The site on HPr, a phosphocarrier protein from Bacillota, poses a mixed chemical problem. Exposed hydrophobic side chains, which favor burial, lie beside positive charges and polar groups that need water or a hydrogen-bonding partner. The binder is an antibody Fv, numbered sequentially along each chain. All structures and binding outcomes here come from computation, not measurement.

Target: MQQFFYTVKDENGLHARPAGLLTQCAKACSSDIRIVKGEKSADAKRLFSVMALGVAVRDEIAFQIEGPDEEADCAKLKSFCEENF

Starting design: VH: EVQLLESGGGLVQPGGSLRLSCAASGFTSSDGAMMWVRQAPGKGLEWVSSIYGSEARIFYADTVKGRFTISRDNSKNTLYLQMNSLRAEDTAVYYCARLDDEDEELKDYWGQGTLVTVSS VL: QSALTQPASVSGSPGQSITISCTGTSSNIGGGLAVSWYQQHPGKAPKLMIYDDSIRPSGVSNRFSGSKSGNTASLTISGLQAEDEADYYCSSLNISSEFVFGTGTKVTVL

Folding the sequences together gives this model.
Amino acid sequence: MQQFFYTVKDENGLHARPAGLLTQCAKACSSDIRIVKGEKSADAKRLFSVMALGVAVRDEIAFQIEGPDEEADCAKLKSFCEENF
Amino acid sequence: EVQLLESGGGLVQPGGSLRLSCAASGFTSSDGAMMWVRQAPGKGLEWVSSIYGSEARIFYADTVKGRFTISRDNSKNTLYLQMNSLRAEDTAVYYCARLDDEDEELKDYWGQGTLVTVSS
Amino acid sequence: QSALTQPASVSGSPGQSITISCTGTSSNIGGGLAVSWYQQHPGKAPKLMIYDDSIRPSGVSNRFSGSKSGNTASLTISGLQAEDEADYYCSSLNISSEFVFGTGTKVTVL
Repeated sequence: MQQFFYTVKDENGLHARPAGLLTQCAKACSSDIRIVKGEKSADAKRLFSVMALGVAVRDEIAFQIEGPDEEADCAKLKSFCEENF
Repeated sequence: EVQLLESGGGLVQPGGSLRLSCAASGFTSSDGAMMWVRQAPGKGLEWVSSIYGSEARIFYADTVKGRFTISRDNSKNTLYLQMNSLRAEDTAVYYCARLDDEDEELKDYWGQGTLVTVSS
Repeated sequence: QSALTQPASVSGSPGQSITISCTGTSSNIGGGLAVSWYQQHPGKAPKLMIYDDSIRPSGVSNRFSGSKSGNTASLTISGLQAEDEADYYCSSLNISSEFVFGTGTKVTVL
């Protein structure tokens, strides 16, 4: 399992556009990917579940990546986060 | 078996109020999208309001902002739409819908709709 | 809060293929946000036919297919049958997290 933390920079948080783009990035990965905020988590491949987390600007979230390609997928998700929210 | 059942529709005068209810049964998560979608007679679908998850992330169509309030009671598995200051153009069948993406695929659930008629 | 643009009607004969277009803007379809398609028979609630641009839910015939390019999504119905006569709506989230439905297309089977 790979894990990294990210602090959201988008002033509107993880709203529909960044959540939608994140979901598309996650779907291109072969790994199982979860986003964790506090005690709640969501499958990163599920847009409505991601939106239900209620991630706001400056919230810290964790990505948990598990699978045969977890190292490559982790690197892709880190880059995606830095470029998009 | 997942079911959504709307109630609370009826005839009301302009300026009046109604509260729609959508009783949900057979689903186990609050993580899907719940929404109200309306359809005026002979017209297309119009999104009214959505609520995401238990953290009340709520959105409204511009046509209803300030007049309608979506809410959710998870203990009763019930979605509500409080409609105030009703106008003739609010006349429509109101559908309750859930989009559930917790499993391998997206599933949609719809009630049969409840008719709201706003007329003098 | 702009609706997605669809043709008002499309018709075909049994066995033919038809395509319904759904045109949006960069704030919805063109912004990479996923498109869904709903079928609605008269007097009935809508039913999801396609999600994530091209994925069919279980129980939906493989005669239904979806695609997306730029600001435009398309629903194709191959092997047109009488029960396909219905209204069809595309939908997407927009960048403001609002659902947007298309204007609707009435499909007539000759």

Initially, the target's F48 is surrounded by heavy-chain A33, Y52, L99 and L106 and light-chain F99. Heavy-chain D101 hydrogen-bonds to the target's S49 and the backbone of residues 47 to 49, while light-chain D52 pairs with the target's K27. Each design below is built from, and compared with, the best design so far.

The first design swaps heavy-chain E to L at position 104 and light-chain I to V at position 95, and predicted affinity is about unchanged. The leucine rests against the target's K45, where glutamate only grazed R46. The shorter valine loses contact with the target's R17 but keeps its backbone hydrogen bond to H15, so gain and loss may cancel.

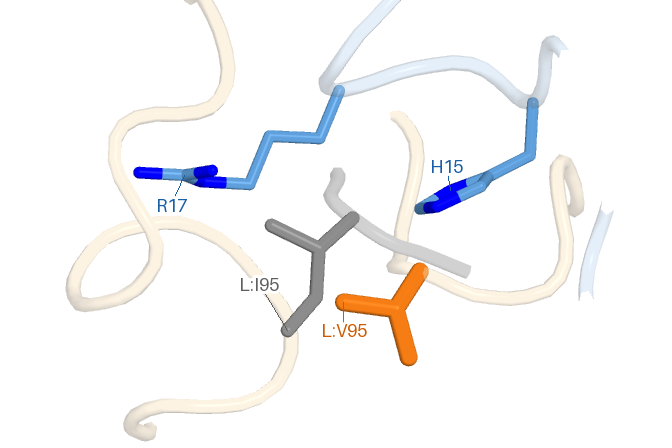
Light-chain I to V at position 95, with the old side chain gray, the new one orange, and target H15 and R17 blue. Throughout, dashed lines are the polar contacts of just the one model drawn; the text goes by what most predictions agree on, which may be fewer bonds.

With heavy-chain D to R at position 101 and light-chain G to Q at position 32, the modelled interface deteriorates sharply. No reliable pose emerges. Arginine probably cannot replace a carboxylate that accepts backbone hydrogen bonds beside the target's positive R46, though glutamine may also disturb the glycine's backbone bond to Q24.

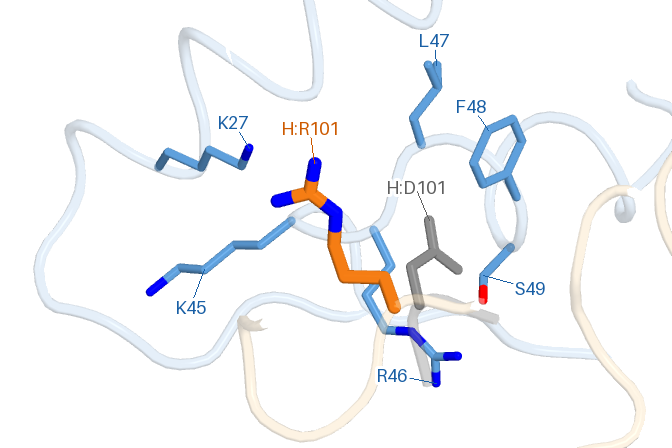
Heavy-chain D to R at position 101, with target K27 and K45 through S49.

Swapping heavy-chain E to G at position 55, heavy-chain R to N at position 57 and light-chain S to N at position 97 leaves the design about as likely to bind, by the model. Position 55 has no lasting contact either way. The asparagines preserve hydrogen bonds to the target backbone at M51 and A16, respectively, and light-chain N97 adds contact with H15 and M51 without evident benefit.

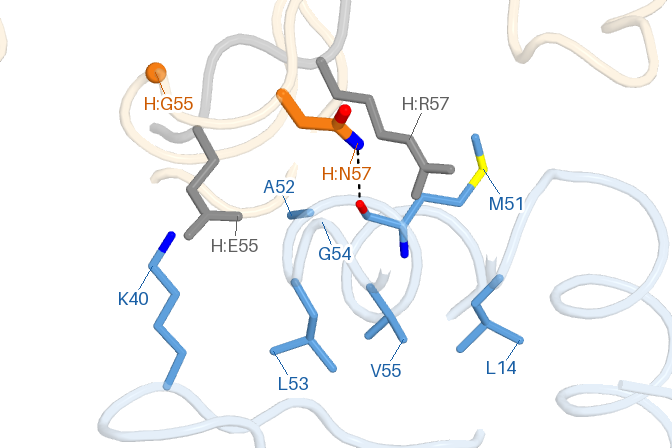
Heavy-chain R to N at position 57 and E to G at position 55, with target L14, K40 and M51 through V55.

Next come heavy-chain Y to R at position 52, heavy-chain D to G at position 101 and light-chain N to S at position 94. Predicted affinity decreases greatly, and the model cannot place the antibody with confidence. Glycine removes the aspartate's side-chain bonds, and arginine puts charge where tyrosine covered the target's F48 and M51; either could be responsible. The original asparagine only brushed A16.

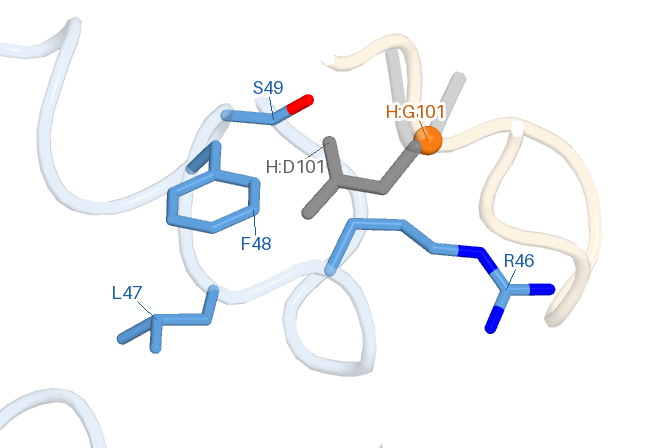
Heavy-chain D to G at position 101, overlaid on the earlier pose with target R46 through S49.

The modelled interface holds roughly level with heavy-chain D to G at position 31, heavy-chain E to I at position 104 and light-chain F to G at position 99. The first two positions had only marginal contacts. Losing the phenylalanine removes a contact with the target's F48, whose other neighbors perhaps suffice.

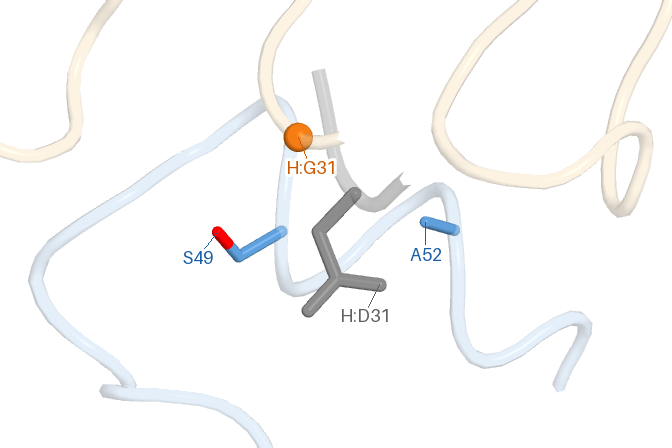
Heavy-chain D to G at position 31, with target S49 and A52.

A design with heavy-chain D to F at position 101, light-chain L to A at position 93 and light-chain F to H at position 99 is far less likely to bind, by the model. Its pose is uncertain. A phenyl ring cannot reproduce the aspartate's hydrogen bonds, and alanine offers less surface than the leucine that lay against the target's A16 and L47. Histidine also brings polarity toward F48.

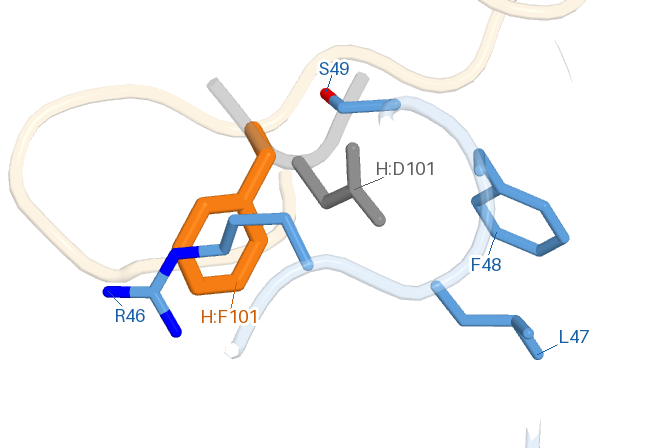
Heavy-chain D to F at position 101, overlaid on the earlier pose with target R46 through S49.

Heavy-chain E to D at position 104, together with light-chain F to M at position 99, barely moves predicted affinity. The aspartate gains a salt bridge to the target's R46, but methionine does not keep the F48 contact, and light-chain G32 loses its bond to Q24.

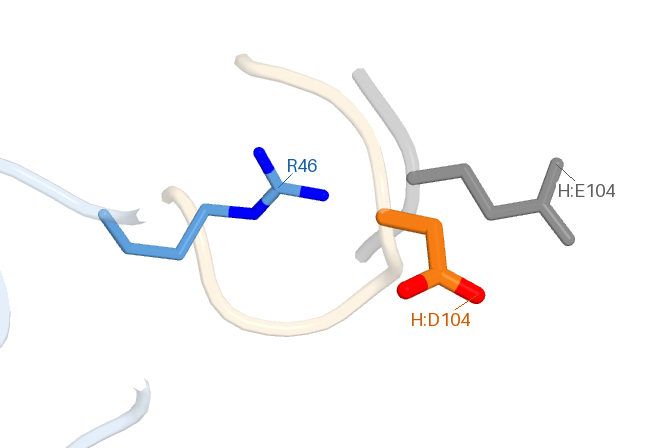
Heavy-chain E to D at position 104, with target R46.

The heavy-chain swaps E to P at position 55, L to D at position 99 and D to W at position 103 make the modelled interface deteriorate severely. No dependable pose remains. Only the leucine had a steady contact, with the target's F48, so burying a charge against that ring is a plausible cause. Proline or tryptophan could also distort their loops.

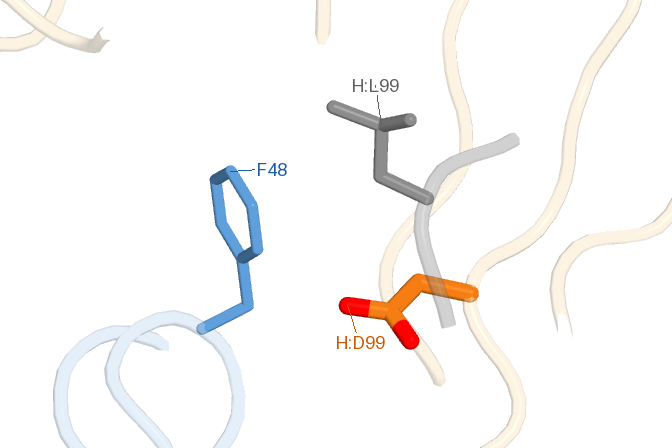
Heavy-chain L to D at position 99, with target F48.

Predicted affinity decreases with heavy-chain Y to R at position 52 and heavy-chain D to Q at position 101. The placement is again unresolved. Glutamine can hydrogen-bond but is longer than aspartate and uncharged, and its effect cannot be separated from losing the aromatic cover over the target's F48 and M51.

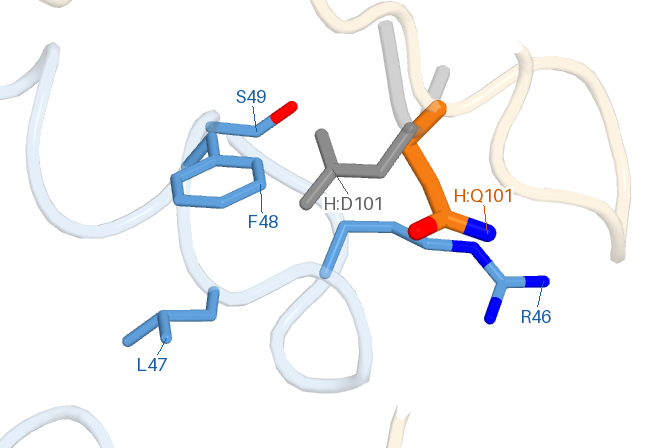
Heavy-chain D to Q at position 101, overlaid on the earlier pose with target R46 through S49.

Pairing heavy-chain D to N at position 101 with light-chain L to R at position 93 makes the design much less likely to bind, by the model. No trustworthy pose is found. Asparagine keeps the aspartate's shape without its charge, but this does not isolate the charge's role, since arginine probably suits the target's nonpolar A16 and L47 poorly.

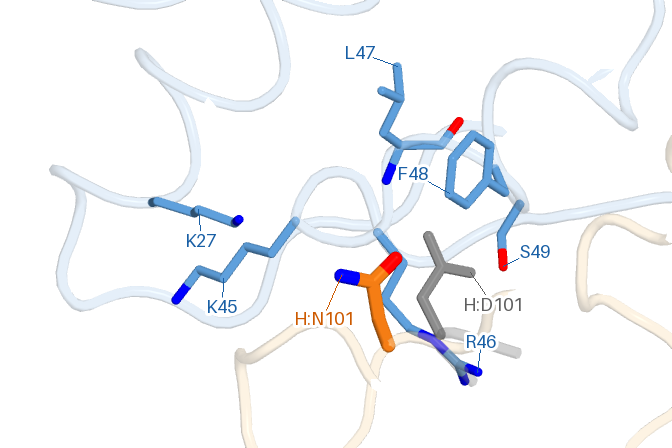
Heavy-chain D to N at position 101, with target K27 and K45 through S49.

Another design carries heavy-chain D to K at position 101, heavy-chain D to V at position 103 and light-chain L to R at position 33. The modelled interface deteriorates, leaving the pose in doubt. Lysine lands where aspartate met the target's R46, and arginine where leucine skimmed R17, so charge repulsion is a reasonable suspect.

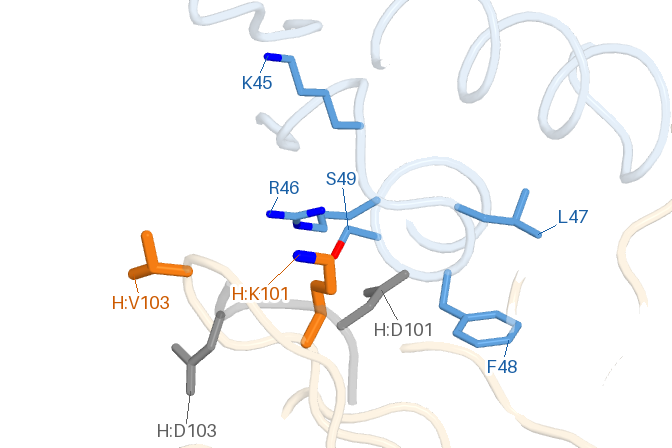
Heavy-chain D to K at position 101 and D to V at position 103, overlaid on the earlier pose with target K45 through S49.

For heavy-chain L to D at position 99, light-chain L to F at position 33 and light-chain I to R at position 95, predicted affinity decreases steeply. The model settles on no clear arrangement. Aspartate again replaces a hydrophobic neighbor of the target's F48, while arginine may repel R17 and phenylalanine may crowd the helix around G20.

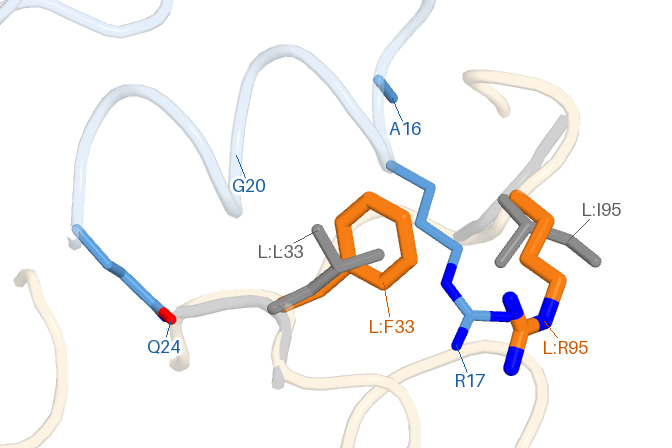
Light-chain L to F at position 33 and I to R at position 95, overlaid on the earlier pose with target A16, R17, G20 and Q24.

With heavy-chain E to H at position 102 and heavy-chain D to T at position 103, the modelled interface improves. Histidine, like glutamate, only grazes the target's S49, but threonine gains a backbone hydrogen bond to R46. Removing two charges from this very acidic loop may help it settle. Both swaps carry forward into the new best design so far.

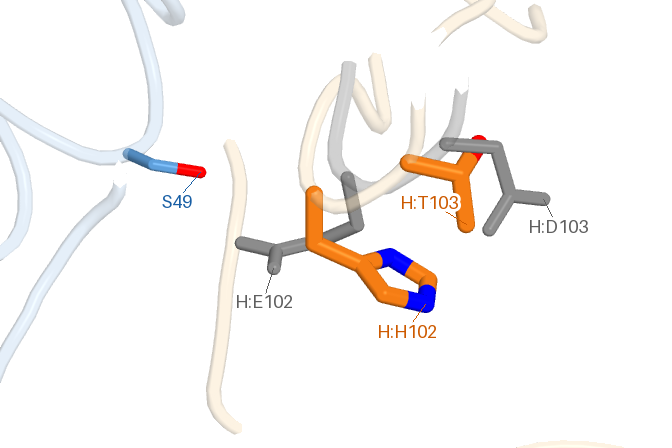
Heavy-chain E to H at position 102 and D to T at position 103, with target S49.

Adding heavy-chain A to T at position 56, light-chain G to A at position 31 and light-chain F to I at position 99 increases predicted affinity greatly. Isoleucine keeps the contact with the target's F48, alanine brushes Q24, and threonine has no lasting contact. Elsewhere, light-chain L33 and A34 close onto the target's L47, and light-chain D52 gains a salt bridge to R46. Heavy-chain D101 gives up its F48 contact and its bonds to the L47 and F48 backbone. The gain may reflect this reseating, though no single swap can be credited. All three are kept in the best design so far.

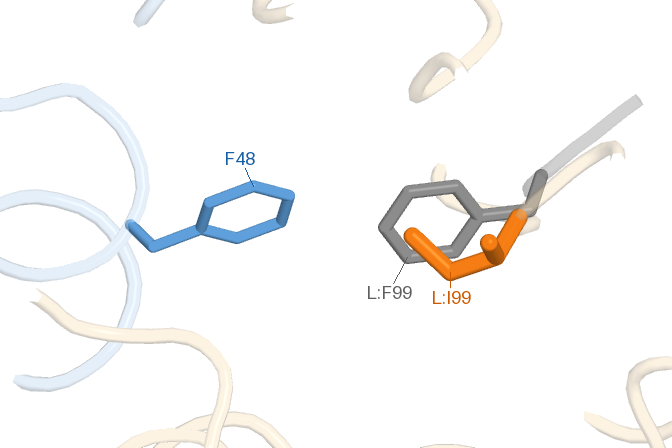
Light-chain F to I at position 99, with target F48.

Heavy-chain S to I at position 29 with light-chain L to Y at position 33 yields a design far less likely to bind, by the model. Position 29 stays out of steady contact. Tyrosine reaches the target's A16 and G20 as well as L47, and heavy-chain D101 regains its L47 backbone bond, but light-chain A34 loses L47. The larger ring may spoil the close fit despite touching more residues.

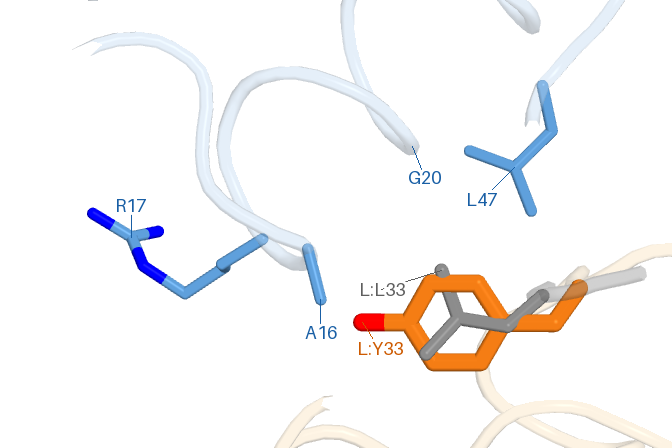
Light-chain L to Y at position 33, with target A16, R17, G20 and L47.

Predicted affinity decreases with heavy-chain Y to F at position 52, heavy-chain D to W at position 101 and light-chain A to Y at position 34. Phenylalanine still covers the target's F48 and M51. Tryptophan lies against R46 but forfeits the salt bridge to it and the hydrogen bond to S49. Tyrosine reaches T23 and Q24 while leaving F48. The pose shifts, and light-chain L33 loses L47 and D52 loses R46. New bonds from heavy-chain D31 to the target's S49 apparently do not compensate.

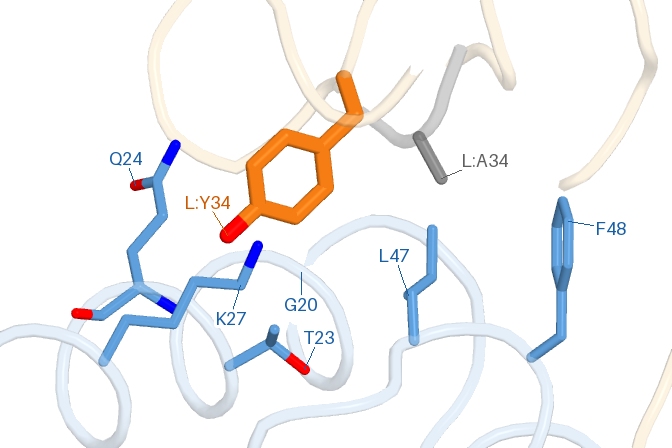
Light-chain A to Y at position 34, with target G20, T23, Q24, K27, L47 and F48.

The best design overall carries heavy-chain T56, H102 and T103 with light-chain A31 and I99. Its interface is modelled with confidence, and its predicted affinity is far above that of the start.

Final design: VH: EVQLLESGGGLVQPGGSLRLSCAASGFTSSDGAMMWVRQAPGKGLEWVSSIYGSETRIFYADTVKGRFTISRDNSKNTLYLQMNSLRAEDTAVYYCARLDDHTEELKDYWGQGTLVTVSS VL: QSALTQPASVSGSPGQSITISCTGTSSNIGAGLAVSWYQQHPGKAPKLMIYDDSIRPSGVSNRFSGSKSGNTASLTISGLQAEDEADYYCSSLNISSEIVFGTGTKVTVL

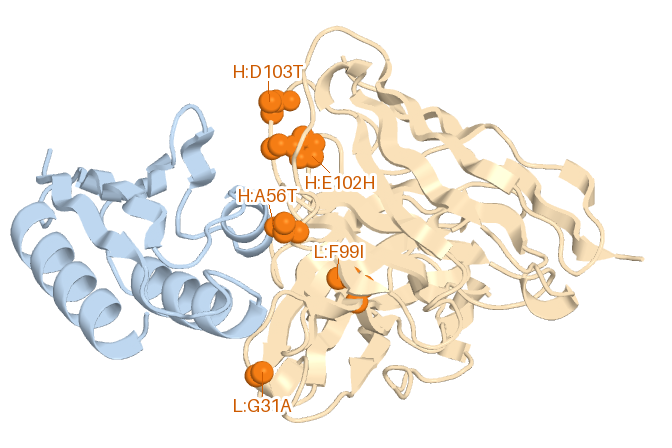
The final complex, with the target pale blue, the binder pale orange and the changed side chains as orange spheres.

The predictions favor hydrophobic cover for the target's L47, F48 and M51, supplied by an aromatic ring at heavy-chain 52 and aliphatic side chains at heavy-chain 99 and light-chain 33, 34, 93 and 99. Around this patch they favor acids, with heavy-chain D101 meeting the target's R46 and S49, and light-chain D52 meeting K27 and R46. Heavy-chain R57 and light-chain S97 add hydrogen bonds to the target backbone, and neutral polar residues appear to suit heavy-chain 102 and 103.

The predictions argue against replacing heavy-chain D101, putting charge into the hydrophobic contacts, or enlarging light-chain 33 and 34. Every design doing so fares worse in the model, although each also carries other swaps, so these cautions remain inferences.